The target is a bacterial Hpt domain-containing protein.

Target sequence: MQQHSSNANTAMTRQVNKTGINLRDKCLRPGDDNEAAQQAITRAEQALEHLSVNFDDWIVTESRQLAKSRDDAKAAGFSENALRDLFQAAHNLKGQATTLGYPLADEICASLCRLIDKIPDKSRLPLLLIDQHVDAVRAVVAEGAKGTDNPKASVLAKRLHDVTGDFLAQEAARAGAA

Starting minibinder sequence: MSKLMKFLKDNGPEGPYIVEFLEAVDDIQDDKDRKVFRKPAKVLKKMLLKFVEENGTDENVKELKKFI

All structures and binding outcomes here are computed predictions, so experiments might show something different.

Is a binder with tryptophan in place of Phe21 worth synthesizing if the goal is tighter binding? No, it is predicted to bind far worse than the starting design. Phe21, on the binder's second helix, rests against the target's Ala44, Ala47 and Leu48. With tryptophan there, no reliable bound arrangement emerges, which suggests that the larger ring does not fit so close to the target helix. The starting sequence remains the working design.

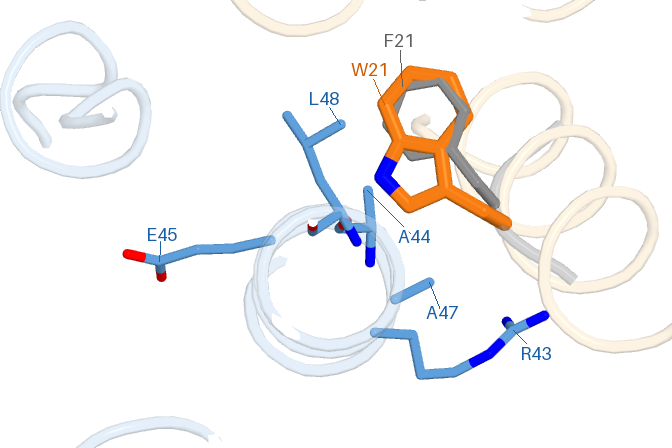
Tryptophan in place of Phe21, overlaid on the earlier pose near target Arg43, Ala44, Glu45, Ala47 and Leu48, with the old side chain gray, the new one orange and the target's residues blue. The close-ups each come from a single predicted structure, whose polar contacts are dashed; some don't hold up in repeat predictions, and the text doesn't count them.

Would proline in place of Asp27, together with phenylalanine in place of Asp33, count as affinity maturation? No, the pair erodes predicted affinity and is dropped. Asp27, in the binder's second helix, forms a salt bridge with target Arg43 that proline cannot make. In the third helix, Phe33 keeps the aspartate's contact with target Ile41 and adds Cys27 and Ala37. Other contacts shift too, with binder Glu20 taking up a salt bridge to Arg43. The lost charge or proline's rigid backbone may outweigh the new packing, but this trial cannot separate the substitutions.

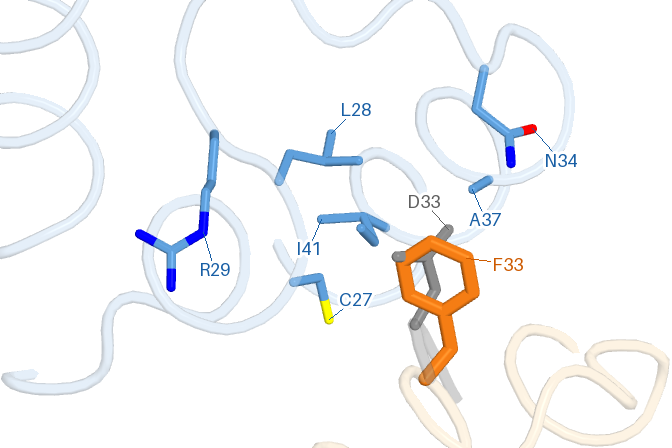
Phenylalanine in place of Asp33, with target residues including Cys27, Ala37 and Ile41.

What is the net effect on binding of lysine in place of Gln29? Essentially none is predicted, and the working design keeps glutamine. This position lies in the loop between the binder's second and third helices, where neither side chain makes lasting contact with the target. Binder Phe21 loses its contact with target Ala47, at no apparent cost.

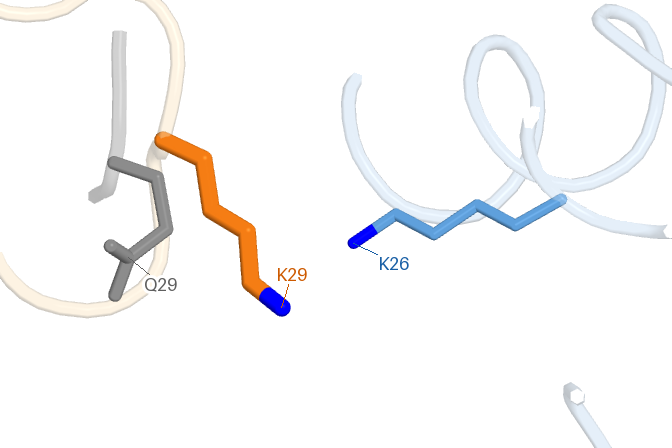
Lysine in place of Gln29, shown with target Lys26.

Does phenylalanine in place of Leu44 give the target a stronger partner? Yes, the prediction is for a stronger one. Leucine at this third-helix position contacts only the target's Leu51, whereas phenylalanine also reaches Leu48, Phe55, Trp58 and Thr99. The ring seems to fill a largely hydrophobic hollow that leucine leaves partly empty. Binder Pro40 loses touch with target Leu48, but the trade is favorable, and Phe44 joins the working design.

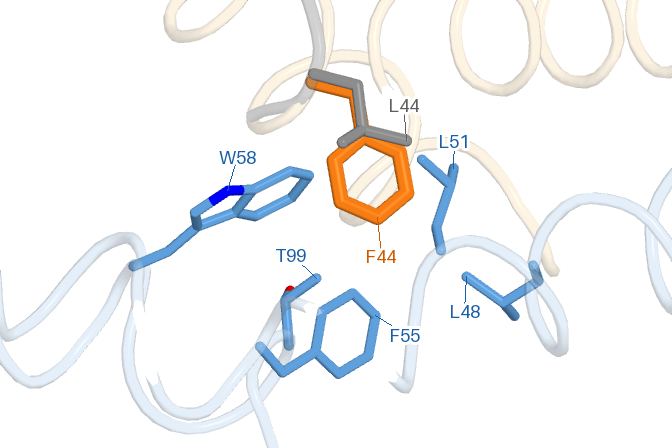
Phenylalanine in place of Leu44, among target Leu48, Leu51, Phe55, Trp58 and Thr99.

What happens when the binder carries arginine in place of Lys39? Binding is expected to stay level, so lysine is retained. From the third helix, Lys39 just grazes target Thr99. Arginine also brushes Lys94, Gly95 and Asp106, but it has the same charge as lysine, and such glancing contacts apparently add little.

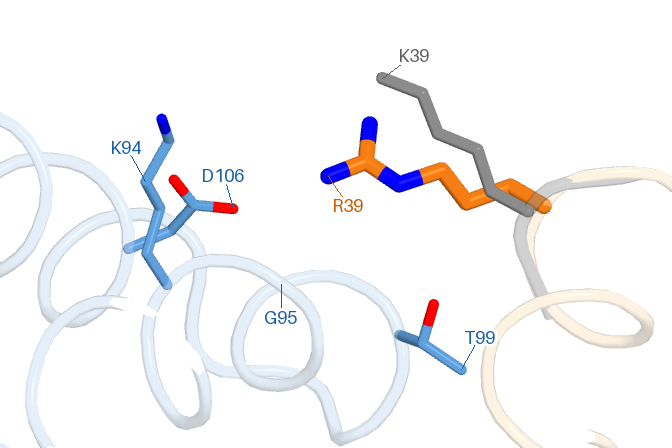
Arginine in place of Lys39, near target Lys94, Gly95, Thr99 and Asp106.

With Phe44 now present, is the binder any worse for having lysine in place of Gln29? Yes, this time its predicted binding is worse, and glutamine stays. As before, neither residue holds a steady contact with the target from this loop. The contacts do not explain why the same substitution fares differently here.

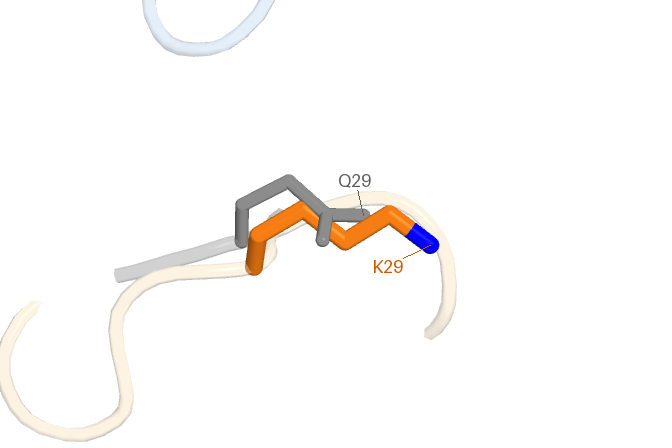
Lysine in place of Gln29, with the old binder overlaid on the new pose and no target residue close enough to draw.

For tighter binding, is it worth making the variant with leucine in place of Glu14? No, modelled binding is weaker, and the substitution is set aside. Glu14, in the binder's second helix, hydrogen bonds to target Asn54 and lies against both Asn54 and Trp58. Leucine touches Leu51 and Asn54 but gives up the hydrogen bond and the Trp58 contact. The new hydrophobic contact probably does not repay those losses.

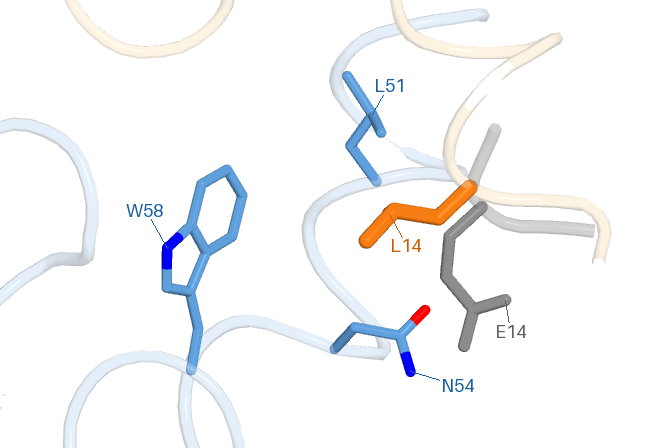
Leucine in place of Glu14, beside target Leu51, Asn54 and Trp58.

Do phenylalanine in place of Gln29 and threonine in place of Phe37 mature affinity? No, predicted affinity falls sharply, and neither is kept. Phe37, on the binder's third helix, covers target Ala44 and Glu45, while Gln29 has no stable partner on the target. The variant has no convincing docked position. A small, polar threonine may leave a gap where the ring was, although the loop substitution could also contribute.

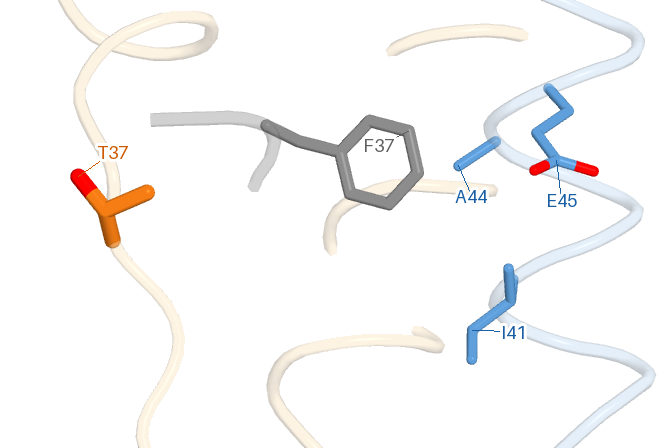
Threonine in place of Phe37, overlaid on the earlier pose near target Ile41, Ala44 and Glu45.

What is the net result of putting tyrosine in place of Phe44? A large loss in predicted binding, so phenylalanine stays. Phe44 nestles among the target's Leu48, Leu51, Phe55, Trp58 and Thr99, and with tyrosine the binder can no longer be placed with confidence. Tyrosine adds only a hydroxyl, so the likely explanation is that this hollow lacks either the room or a suitable hydrogen-bond partner for it.

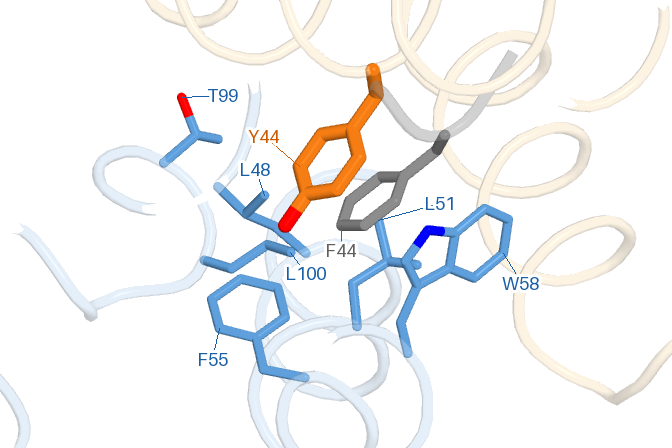
Tyrosine in place of Phe44, with target Leu48, Leu51, Phe55, Trp58, Thr99 and Leu100.

Would methionine in place of Glu20 and isoleucine in place of Asp33 make a stronger partner for the target? No, they are computed to make a weaker one and are not carried forward. Binder position 20, in the second helix, still meets target Ala47, and position 33 still meets Ile41, so the contacts offer no explanation. One possibility is that replacing charged groups with greasy ones is unhelpful when they find no new packing partners.

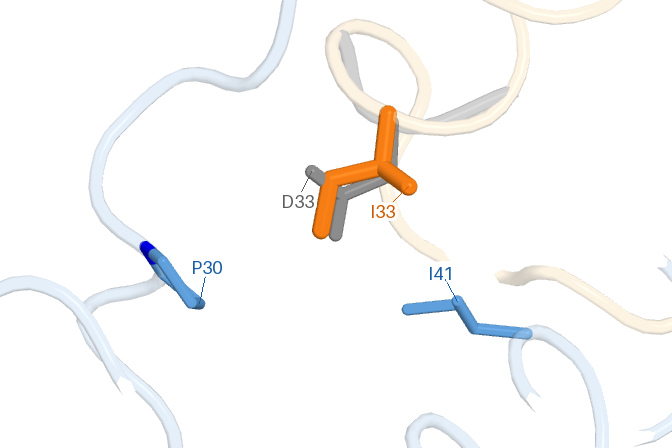
Isoleucine in place of Asp33, near target Pro30 and Ile41, with the old binder overlaid on the new pose.

How does binding respond to threonine in place of Phe21? It is predicted to deteriorate badly, and the working design is unchanged. The phenyl ring spans target Ala44, Ala47 and Leu48, and the threonine variant finds no dependable way to sit on the target. Threonine is probably too short and polar to cover this patch. Taken with the tryptophan trial, this points to a site with narrow limits on size.

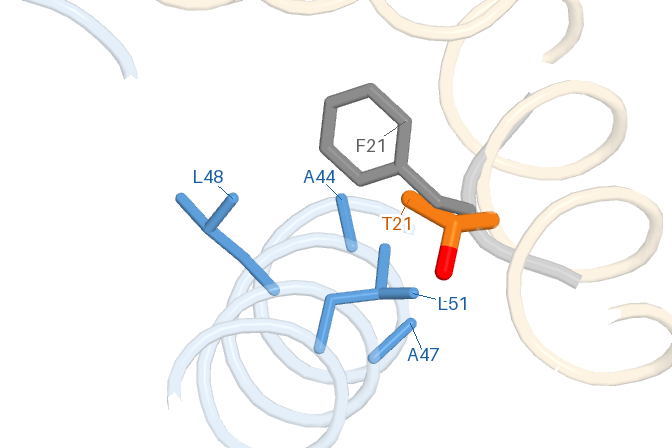
Threonine in place of Phe21, overlaid on the earlier pose near target Ala44, Ala47, Leu48 and Leu51.

Is the binder worse with proline in place of Glu20? Yes, it is predicted to bind far worse, so glutamate remains. Glu20 only leans on target Ala47, yet the proline variant yields no trustworthy complex. The backbone is the likely cause: proline lacks the amide hydrogen that a helix needs, and a distortion here could displace the neighboring Phe21.

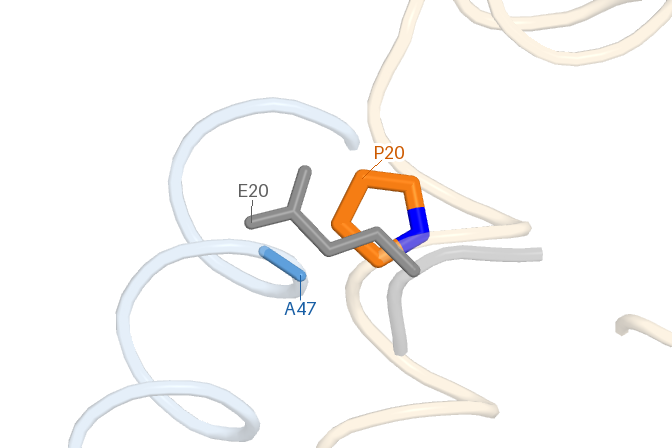
Proline in place of Glu20, overlaid on the earlier pose beside target Ala47.

Is a variant with phenylalanine in place of Ile18 and tyrosine in place of Phe21 worth synthesizing? No, it is expected to bind much more weakly and is discarded. On the binder's second helix, Phe18 keeps the isoleucine's contact with target Leu51 and adds Trp58, while Tyr21 retains Ala44, Ala47 and Leu48. However, binder Glu14 and Phe44 both lose contact with Trp58. The new ring at position 18 may crowd them out, or the hydroxyl at position 21 may suit its nonpolar surroundings poorly. Neither substitution is tested alone.

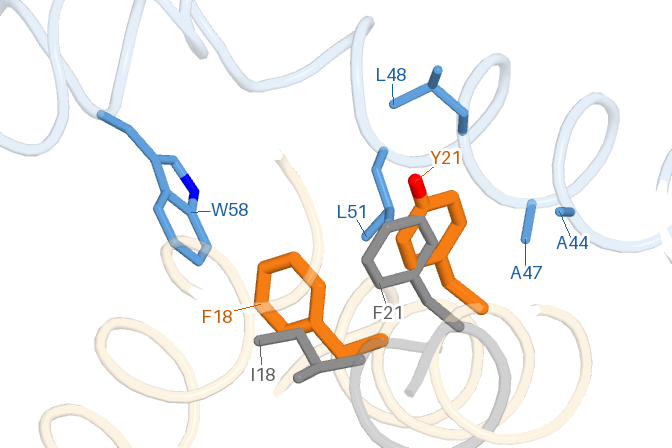
Tyrosine in place of Phe21 and phenylalanine in place of Ile18, with target Ala44, Ala47, Leu48, Leu51 and Trp58.

Would alanine in place of Val25 be an affinity-maturing substitution? No, it lowers predicted affinity, and valine is kept. Val25, in the binder's second helix, only skims target Ala44. Alanine loses that touch, and binder Asp33 also parts from target Ile41. Valine may therefore matter mainly by supporting the packing around it.

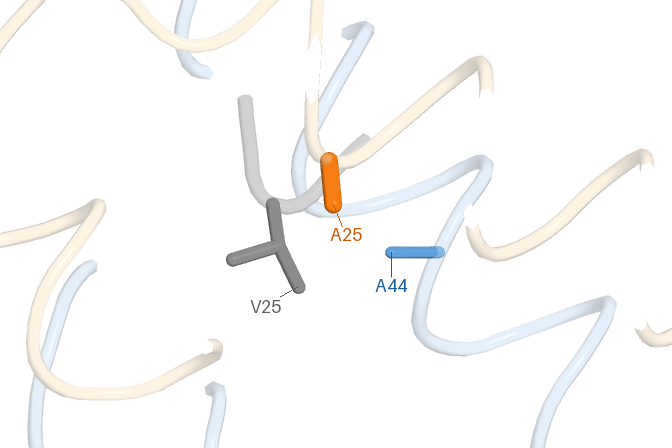
Alanine in place of Val25, near target Ala44.

On balance, what does lysine in place of Asp33 do to binding? It brings a predicted net gain, and Lys33 enters the working design. Both side chains lie against target Ile41, and binder Phe44 actually loses its contact with target Trp58, so the contacts do not account for the gain. The reversed charge or lysine's greater preference for helices may help. Extra hydrophobicity is a less convincing reason, since phenylalanine and isoleucine here both belong to pairs that fare worse.

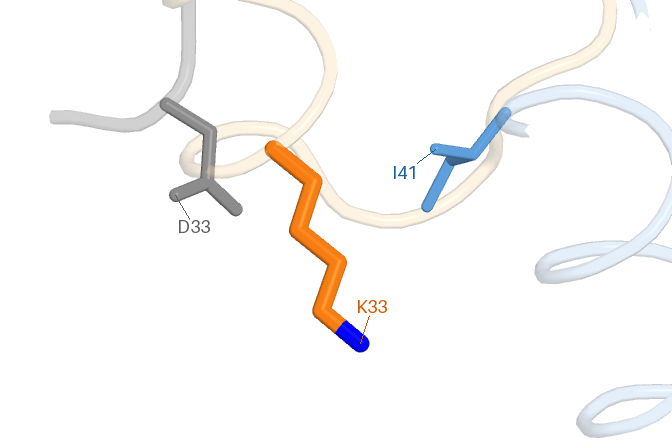
Lysine in place of Asp33, beside target Ile41.

Does the target get a stronger partner with tyrosine in place of Phe37 and glutamine in place of Met47? Yes, modelled binding is stronger, and both third-helix substitutions are carried forward. Going into this trial, Phe37 touches target Ile41, Ala44 and Glu45. Tyr37 concentrates on Glu45 and adds a hydrogen bond to it, a natural pairing for a hydroxyl and a carboxylate. Gln47 keeps the methionine's contact with target Trp58 but lets go of Gln96. Meanwhile, binder Val43 and Phe44 gain contact with Trp58, and binder Glu14 stops packing against Asn54 and Trp58. The new hydrogen bond is a plausible contributor, but the credit belongs to the pair.

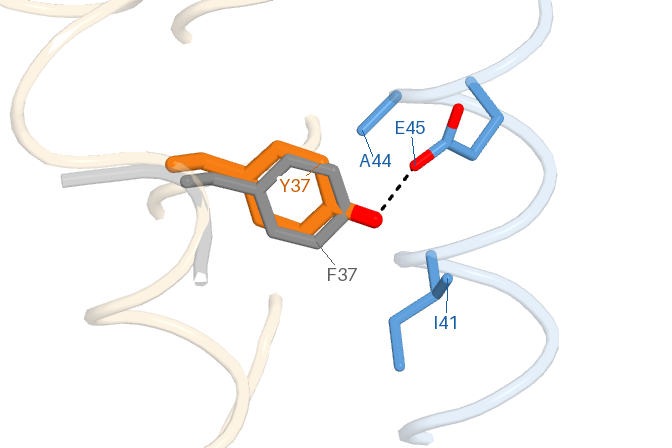
Tyrosine in place of Phe37, with target Ile41, Ala44 and Glu45.

What becomes of binding with isoleucine in place of Phe21 and tryptophan in place of Ala24? It is predicted to deteriorate severely, and neither substitution is adopted. In the working design, Phe21 rests on target Ala44 and Leu48, and Ala24, a helical turn along, sits close to Arg43 and Ala44. The variant settles into no clear binding mode. Branched isoleucine may be a poor stand-in for a flat ring, tryptophan may not fit where a methyl group did, or both.

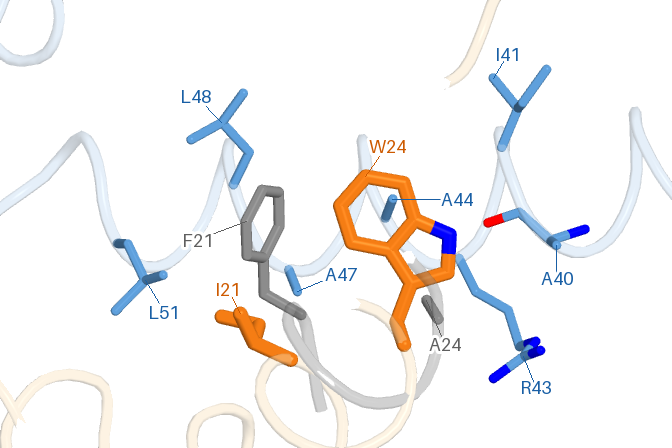
Tryptophan in place of Ala24 and isoleucine in place of Phe21, overlaid on the earlier pose near target residues including Arg43, Ala44 and Leu48.

The best design overall carries lysine in place of Asp33, tyrosine in place of Phe37, phenylalanine in place of Leu44 and glutamine in place of Met47. It is predicted to bind far better than the starting design, and its interface is modelled with confidence.

Final sequence: MSKLMKFLKDNGPEGPYIVEFLEAVDDIQDDKKRKVYRKPAKVFKKQLLKFVEENGTDENVKELKKFI

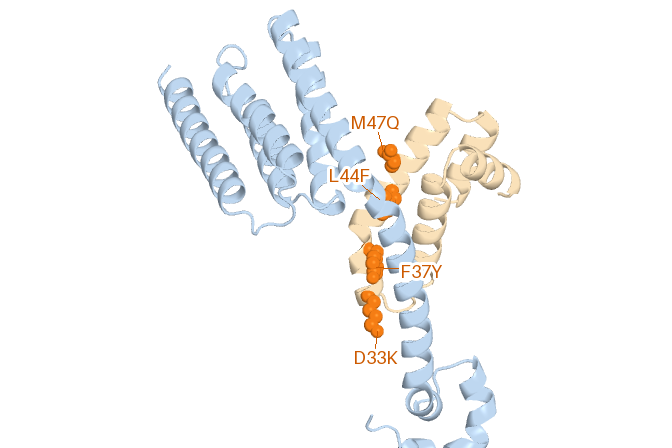
The whole final complex, with the target pale blue, the binder pale orange and the side chains that differ from the start shown as orange spheres.

For this target, the predictions favor a binder whose second and third helices cover the hydrophobic surface running from target Ile41 through Ala44, Leu48 and Leu51 to Phe55 and Trp58. Phenylalanine is the preferred residue among those tried at binder position 21, over Ala44 and Leu48, and at position 44, in the hollow beside Phe55. The binder's Tyr17, Ile18, Ile28, Pro40 and Val43 extend the packing, with a small Ala24 close to the target helix and Val25 apparently in support.

Around that core, the favored design uses polar side chains that have partners: binder Asp27 pairs with target Arg43, Tyr37 with Glu45, and Lys46 with Asn92. The predictions also prefer lysine to aspartate at binder position 33 and glutamate to leucine at position 14, and they support Gln47 in combination with Tyr37.

They argue against enlarging or shrinking the binder's Phe21, adding a hydroxyl to Phe44, trimming Val25 or putting proline in the second helix. Bulky rings at binder positions 18 and 24, threonine at 37 and greasy residues at 20 and 33 also look unpromising, though that evidence comes only from paired substitutions.